The target is an HTH cro/C1-type domain-containing protein from Bacteroidales: MNYNVGEYIQNLARDSGFSQSEIAREIKIPRQLLCYIIGGKREMSLQVAMKLESFFSLPDGTLMKMQAQQSVQQRKRSIRNHLCGQLVAKNAFWSFDVKSFDDIPDEELIEKCFTVLDMDDIDLMFEIFPRKRILQVWRERMAIQGEYMQMLNIMIAMYYFGINEPEKYLARIEKQHFNNILKNSLNETRINC

The starting design is an 88-residue minibinder: SDEELKELFFKELENFGPDEFFELLKAVPESEEEAEEVLRRLEEKEKKLEKLGSFAPEFDPGYDWLERQIKKAIEKVREEIKRRREAS

The target site combines a hydrophobic patch (M119, Y148, M151, L152, I154, M155, M158, Y159) with acidic residues such as D118, D120, E147 and E167. The binder meets it mainly with helices 1, 2 and 4. Below, residues numbered up to 88 are the binder's, and higher numbers are the target's. All structures and outcomes are computed predictions, and none has been confirmed by experiment.

Q: What does E3→R/F9→K/L25→V do to the starting design?

A: The mutant is predicted to bind better and becomes the best design so far. Position 3 has no lasting target contact, while K9 and V25 only graze target M151 and M119, where their predecessors packed. Meanwhile, binder F10, L13 and F21 gain contacts with I154, M151 and M155, respectively. Helices 1 and 2 may settle better onto the patch, though no single replacement can be credited.

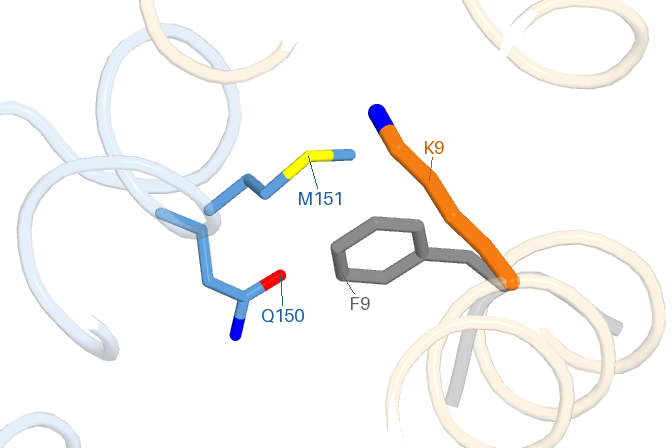
Binder F9→K, with the old side chain in gray, the new one in orange, and target Q150 and M151 in blue. The close-ups each come from a single predicted structure, whose polar contacts are dashed; the discussion ignores those that don't recur across predictions.

Q: Building on that mutant, how does F59→L/L66→Y fare?

A: It is predicted to bind far worse and is dropped. Loop position 59 skims target Y148 either way. In helix 4, Y66 still meets M151 and M155, but binder F10 loses I154, and P18 and F21 lose M155. The larger tyrosine may lift its neighbors off the patch.

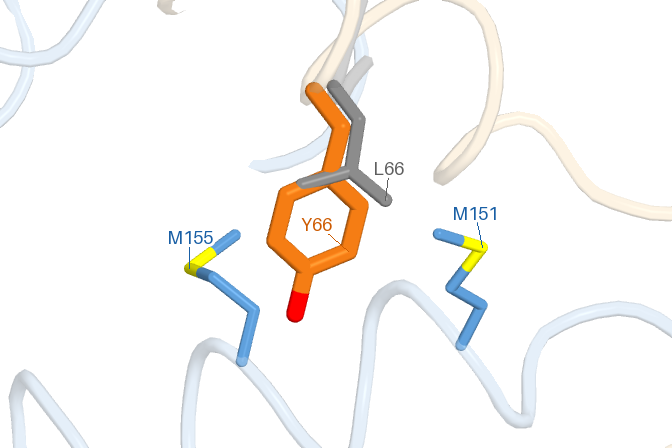
Binder L66→Y beside target M151 and M155.

Q: What comes of L13→F/Y63→F?

A: Predicted binding is about the same, so neither replacement is kept. F13 covers target M151, I154 and M155 as leucine did, and position 63 stays at the fringe of M151. Position 13 seems to accept either large hydrophobic side chain.

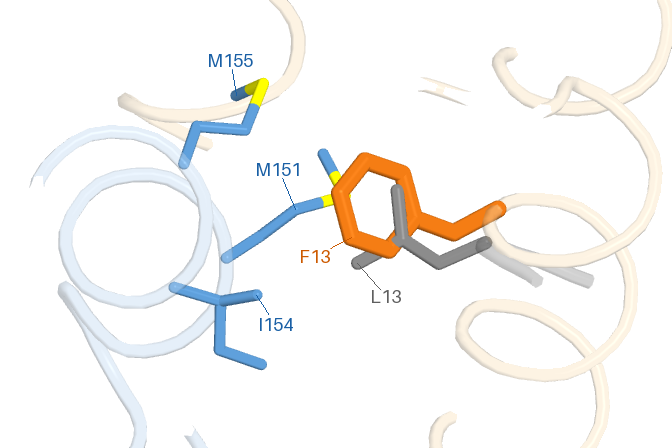
Binder L13→F with target M151, I154 and M155.

Q: How does F21→H/G62→S/L66→M compare with the best design so far?

A: This mutant is predicted to bind far worse and is discarded. H21 retains target M155, M66 retains M151 and M155, and S62 adds packing on M151 and L152 plus a hydrogen bond to the L152 backbone. However, binder Q69 loses D118 and its hydrogen bond to the M119 backbone. Serine may displace helix 4, and polar histidine may suit methionine less well than phenylalanine does.

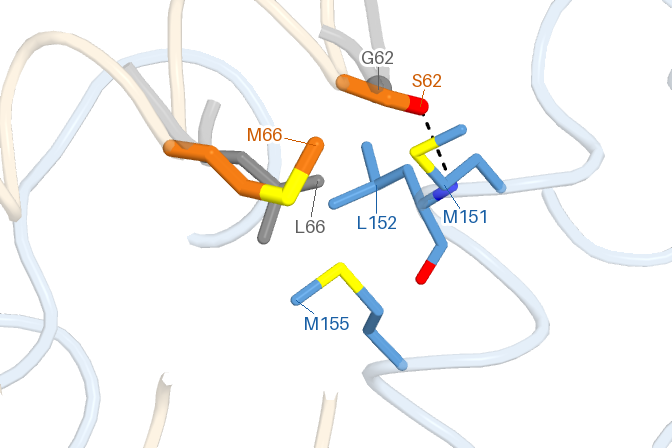
Binder G62→S/L66→M near target M151, L152 and M155.

Q: What is the effect of F21→W/Q69→E?

A: Binding is predicted to be worse, and the pair is set aside. W21 reaches target M119 as well as M155. E69 preserves glutamine's contacts but puts a negative charge beside target D118. That repulsion may contribute, as may the loss of binder K26's salt bridge to D120.

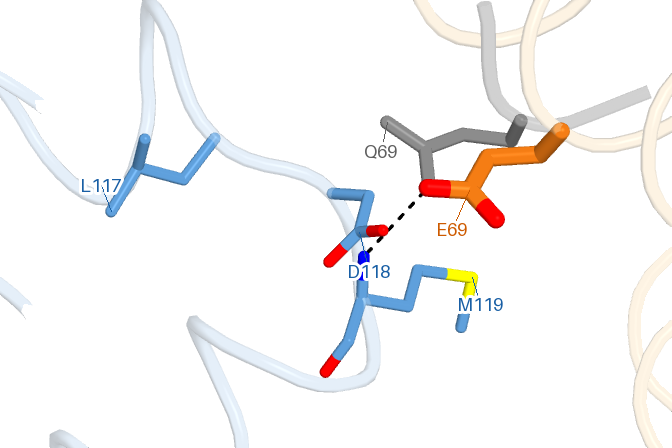
Binder Q69→E alongside target L117, D118 and M119.

Q: What happens with P18→A/V25→I/K76→L?

A: The result is predicted to bind far worse and is not kept. In helix 2, A18 holds target M155 but gives up proline's contact with M158, while I25 remains marginal to M119. L76 cannot form lysine's salt bridge to D120, and binder K26 loses its bridges to D120 and D123. Both lost packing and lost charge pairing are plausible costs.

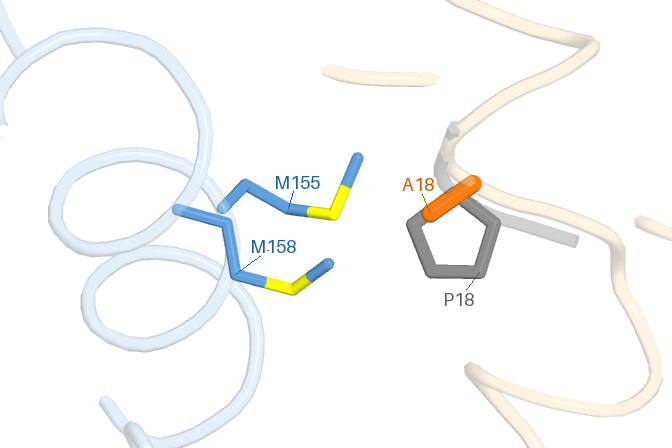
Binder P18→A with target M155 and M158.

Q: How does the design respond to F10→H/L52→A/R68→M?

A: It is predicted to bind worse, so the best design so far stands. H10 forms a hydrogen bond with target E167 but leaves I154, and A52 in helix 3 no longer reaches M151. M68 lies against V116 and L117 without arginine's hydrogen bond to the T115 backbone. The new contacts apparently fail to repay these losses.

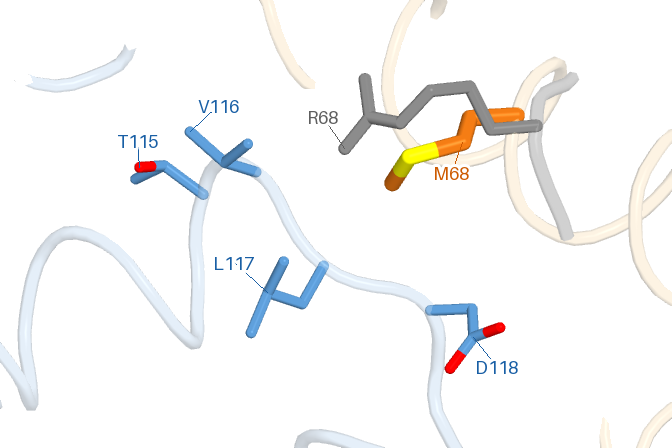
Binder R68→M near target T115, V116, L117 and D118.

Q: What does V25→F/L52→K bring?

A: The mutant is predicted to bind far worse and goes no further. F25 packs against target M119, which valine only brushed, but neighboring K26 loses its salt bridges to D120 and D123. K52 gives up M151. The ring may disturb helix 2, and lysine is probably a poor substitute for leucine beside methionine.

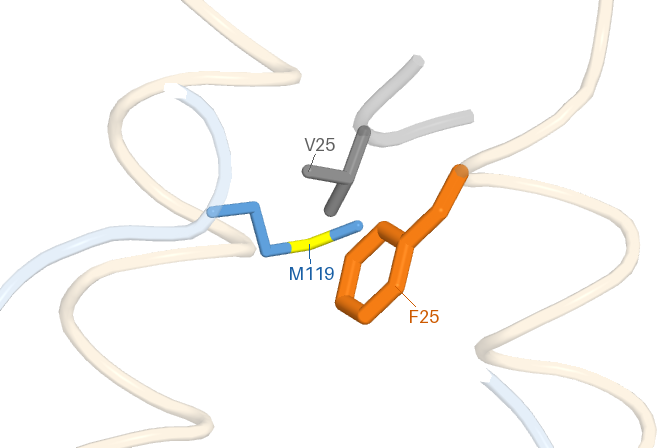
Binder V25→F next to target M119.

Q: How does P61→E/Q69→V turn out?

A: It is predicted to bind far worse and is rejected. No reliable binding pose emerges, so its contacts cannot be read. Previously, P61 rested on target Y148 and M149, and Q69 donated a hydrogen bond to the M119 backbone. Valine's side chain cannot make that bond, and glutamate brings charge to a nonpolar contact, so either could be responsible.

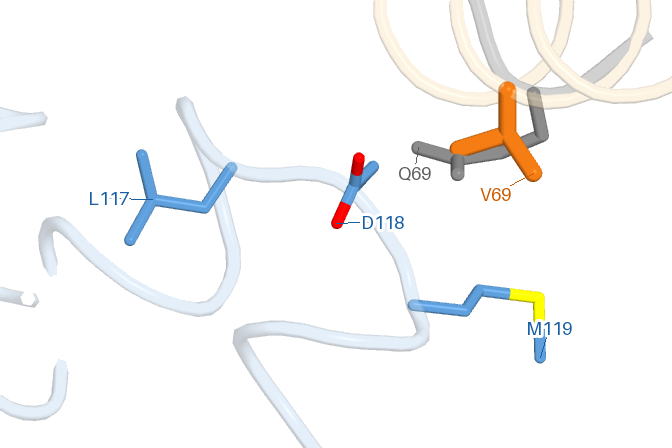
Binder Q69→V, overlaid on the earlier design's pose, with target L117, D118 and M119.

Q: What follows from F59→Y/D60→E?

A: Predicted binding hardly changes, and these loop replacements are left behind. Y59 only skims target Y148, as phenylalanine did. The longer E60 packs against M151 but sits near the like charge of E147, so gain and cost may cancel.

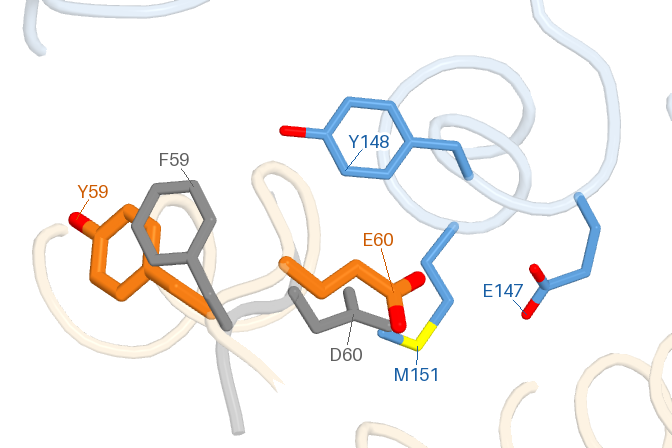
Binder F59→Y/D60→E beside target E147, Y148 and M151.

Q: Where does E14→Q/R68→F leave the design?

A: This mutant is predicted to bind better and takes over as the best design so far. Position 14 has no steady target contact in either form. F68 trades arginine's V116 contact and hydrogen bond to the T115 backbone for packing on target loop residues L117 and D118. Binder L5, K6 and K26 also gain packing. A flat ring may suit that loop, although the two replacements are not tested separately.

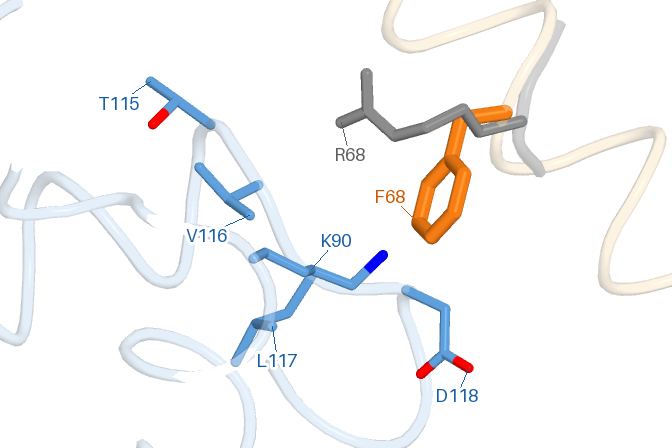
Binder R68→F with target K90, T115, V116, L117 and D118.

Q: On this new background, what does K6→F/K26→R/K45→I do?

A: Binding is predicted to be far worse, so the lysines stay. F6 keeps its packing on target Q150 but loses E147, a backbone hydrogen bond to Q150 and the salt bridge to E174. R26 gains a hydrogen bond to Y159 and keeps D123, but loses D120. Position 45 has no stable target contact. The missing salt bridges offer a likely explanation.

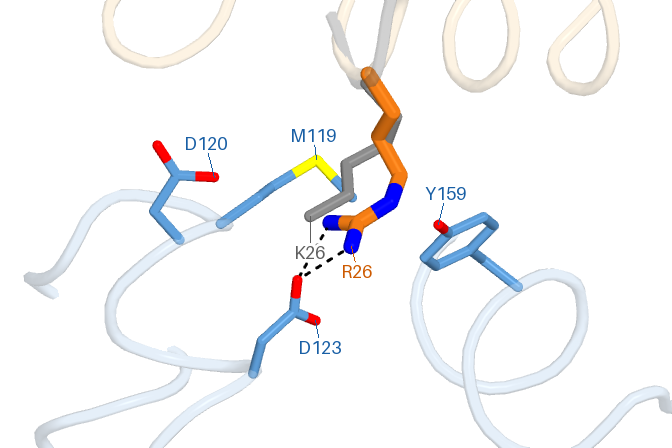
Binder K26→R among target M119, D120, D123 and Y159.

Q: How does L5→E/L52→I/P61→Y fare?

A: It is predicted to bind worse and is not adopted. Y61 forms hydrogen bonds with the backbone at target T115 and Y148 and reaches L152, though it leaves M149. E5 swaps packing on E147 for a like-charge encounter, and I52 loses M151. These costs may outweigh whatever tyrosine adds.

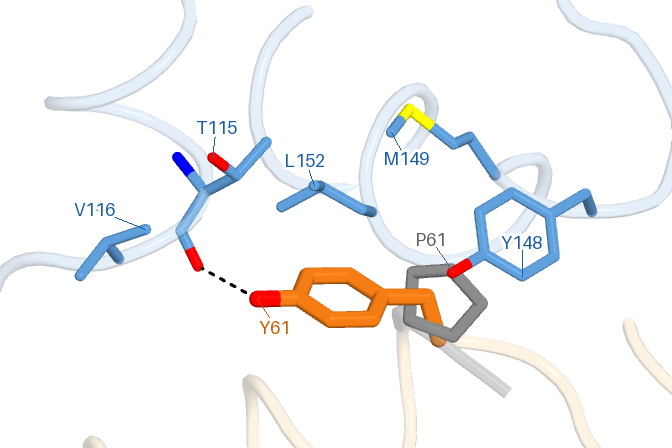
Binder P61→Y with target T115, V116, Y148, M149 and L152.

Q: What is the outcome of F10→Y/F68→E?

A: The pair is predicted to bind far worse, and both phenylalanines remain. Y10 preserves the contacts with target I154 and E167, whereas E68 loses hold of L117 and D118. Repulsion from D118 is a reasonable inference, though a cost from tyrosine's hydroxyl cannot be excluded.

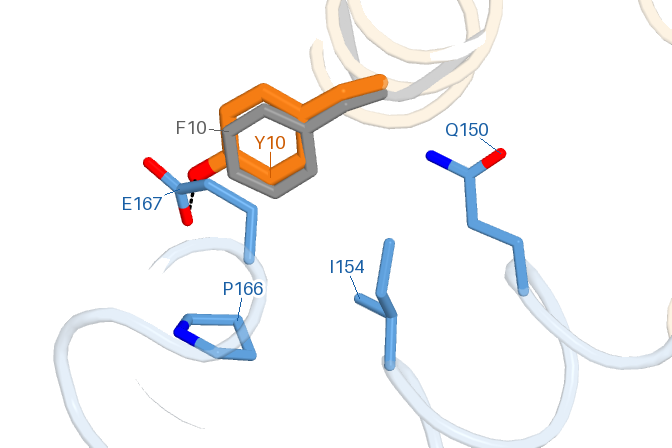
Binder F10→Y near target Q150, I154, P166 and E167.

Q: What about K6→R/L13→D/G62→M?

A: This mutant is predicted to bind far worse and is dropped. It cannot be placed on the target with confidence, leaving only the old contacts as clues. Aspartate would put a charge where L13 covered target M151, I154 and M155. Methionine might crowd M151 and L152 where glycine fitted, and arginine might alter the pairing with E174.

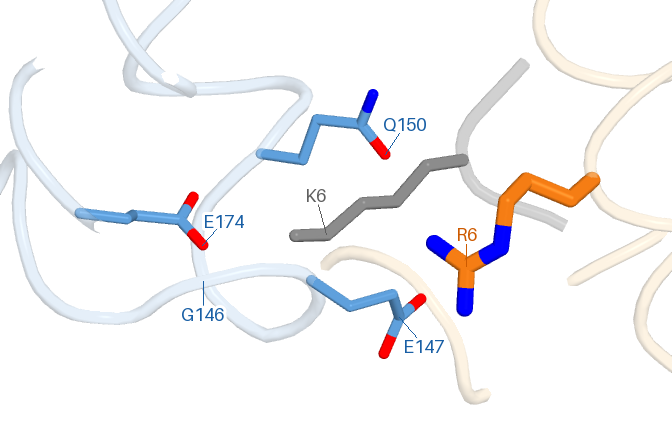
Binder K6→R, superimposed on the earlier design's pose, with target G146, E147, Q150 and E174.

Q: How does E7→D/K72→H compare?

A: It is predicted to bind about as well as the best design so far and is not carried forward. D7 sits near the like charge of target E167, which E7 scarcely touched, and H72 rests on D118 as lysine did. Both positions appear to have some latitude.

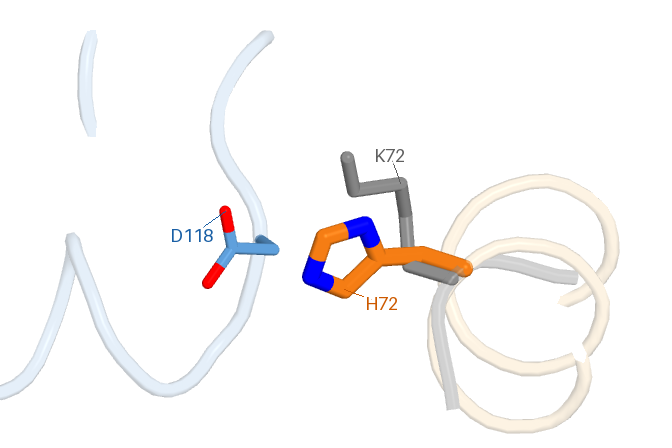
Binder K72→H beside target D118.

The best design overall carries E3→R/F9→K/E14→Q/L25→V/R68→F and is predicted to bind far better than the start, with a confidently modelled interface. Its sequence is: SDRELKELKFKELQNFGPDEFFELVKAVPESEEEAEEVLRRLEEKEKKLEKLGSFAPEFDPGYDWLEFQIKKAIEKVREEIKRRREAS

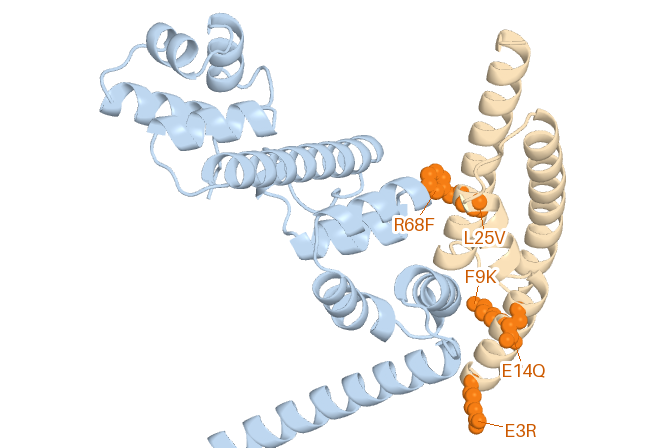
The final complex, with the target in pale blue, the binder in pale orange and side chains that differ from the start as orange spheres.

The predictions favor a binder that covers the target's methionine-rich patch with hydrophobic side chains. Binder F10 and L13 cover I154, L13 and L52 meet M151, and P18, F21, F22, W65 and L66 gather around M155. V25 lies against M119, and P61 against Y148 and M149. At the target's L117 to M119 stretch, the favored design uses aromatic F68 and neutral Q69, whose amide bonds to the backbone. Around this core, lysines answer the target's acids: K6 pairs with E174, K9 with E147, K26 with D120 and D123, and K76 with D120.

Because every mutant combines replacements, the warnings are inferences. The predictions argue against acidic side chains at binder positions 5, 13, 61, 68 and 69, hydrophobic substitutes for K6 or K76, and giving up L52. They also discourage extra bulk at 25, 62 and 66, where a larger side chain may cost contacts elsewhere even when it keeps or adds its own.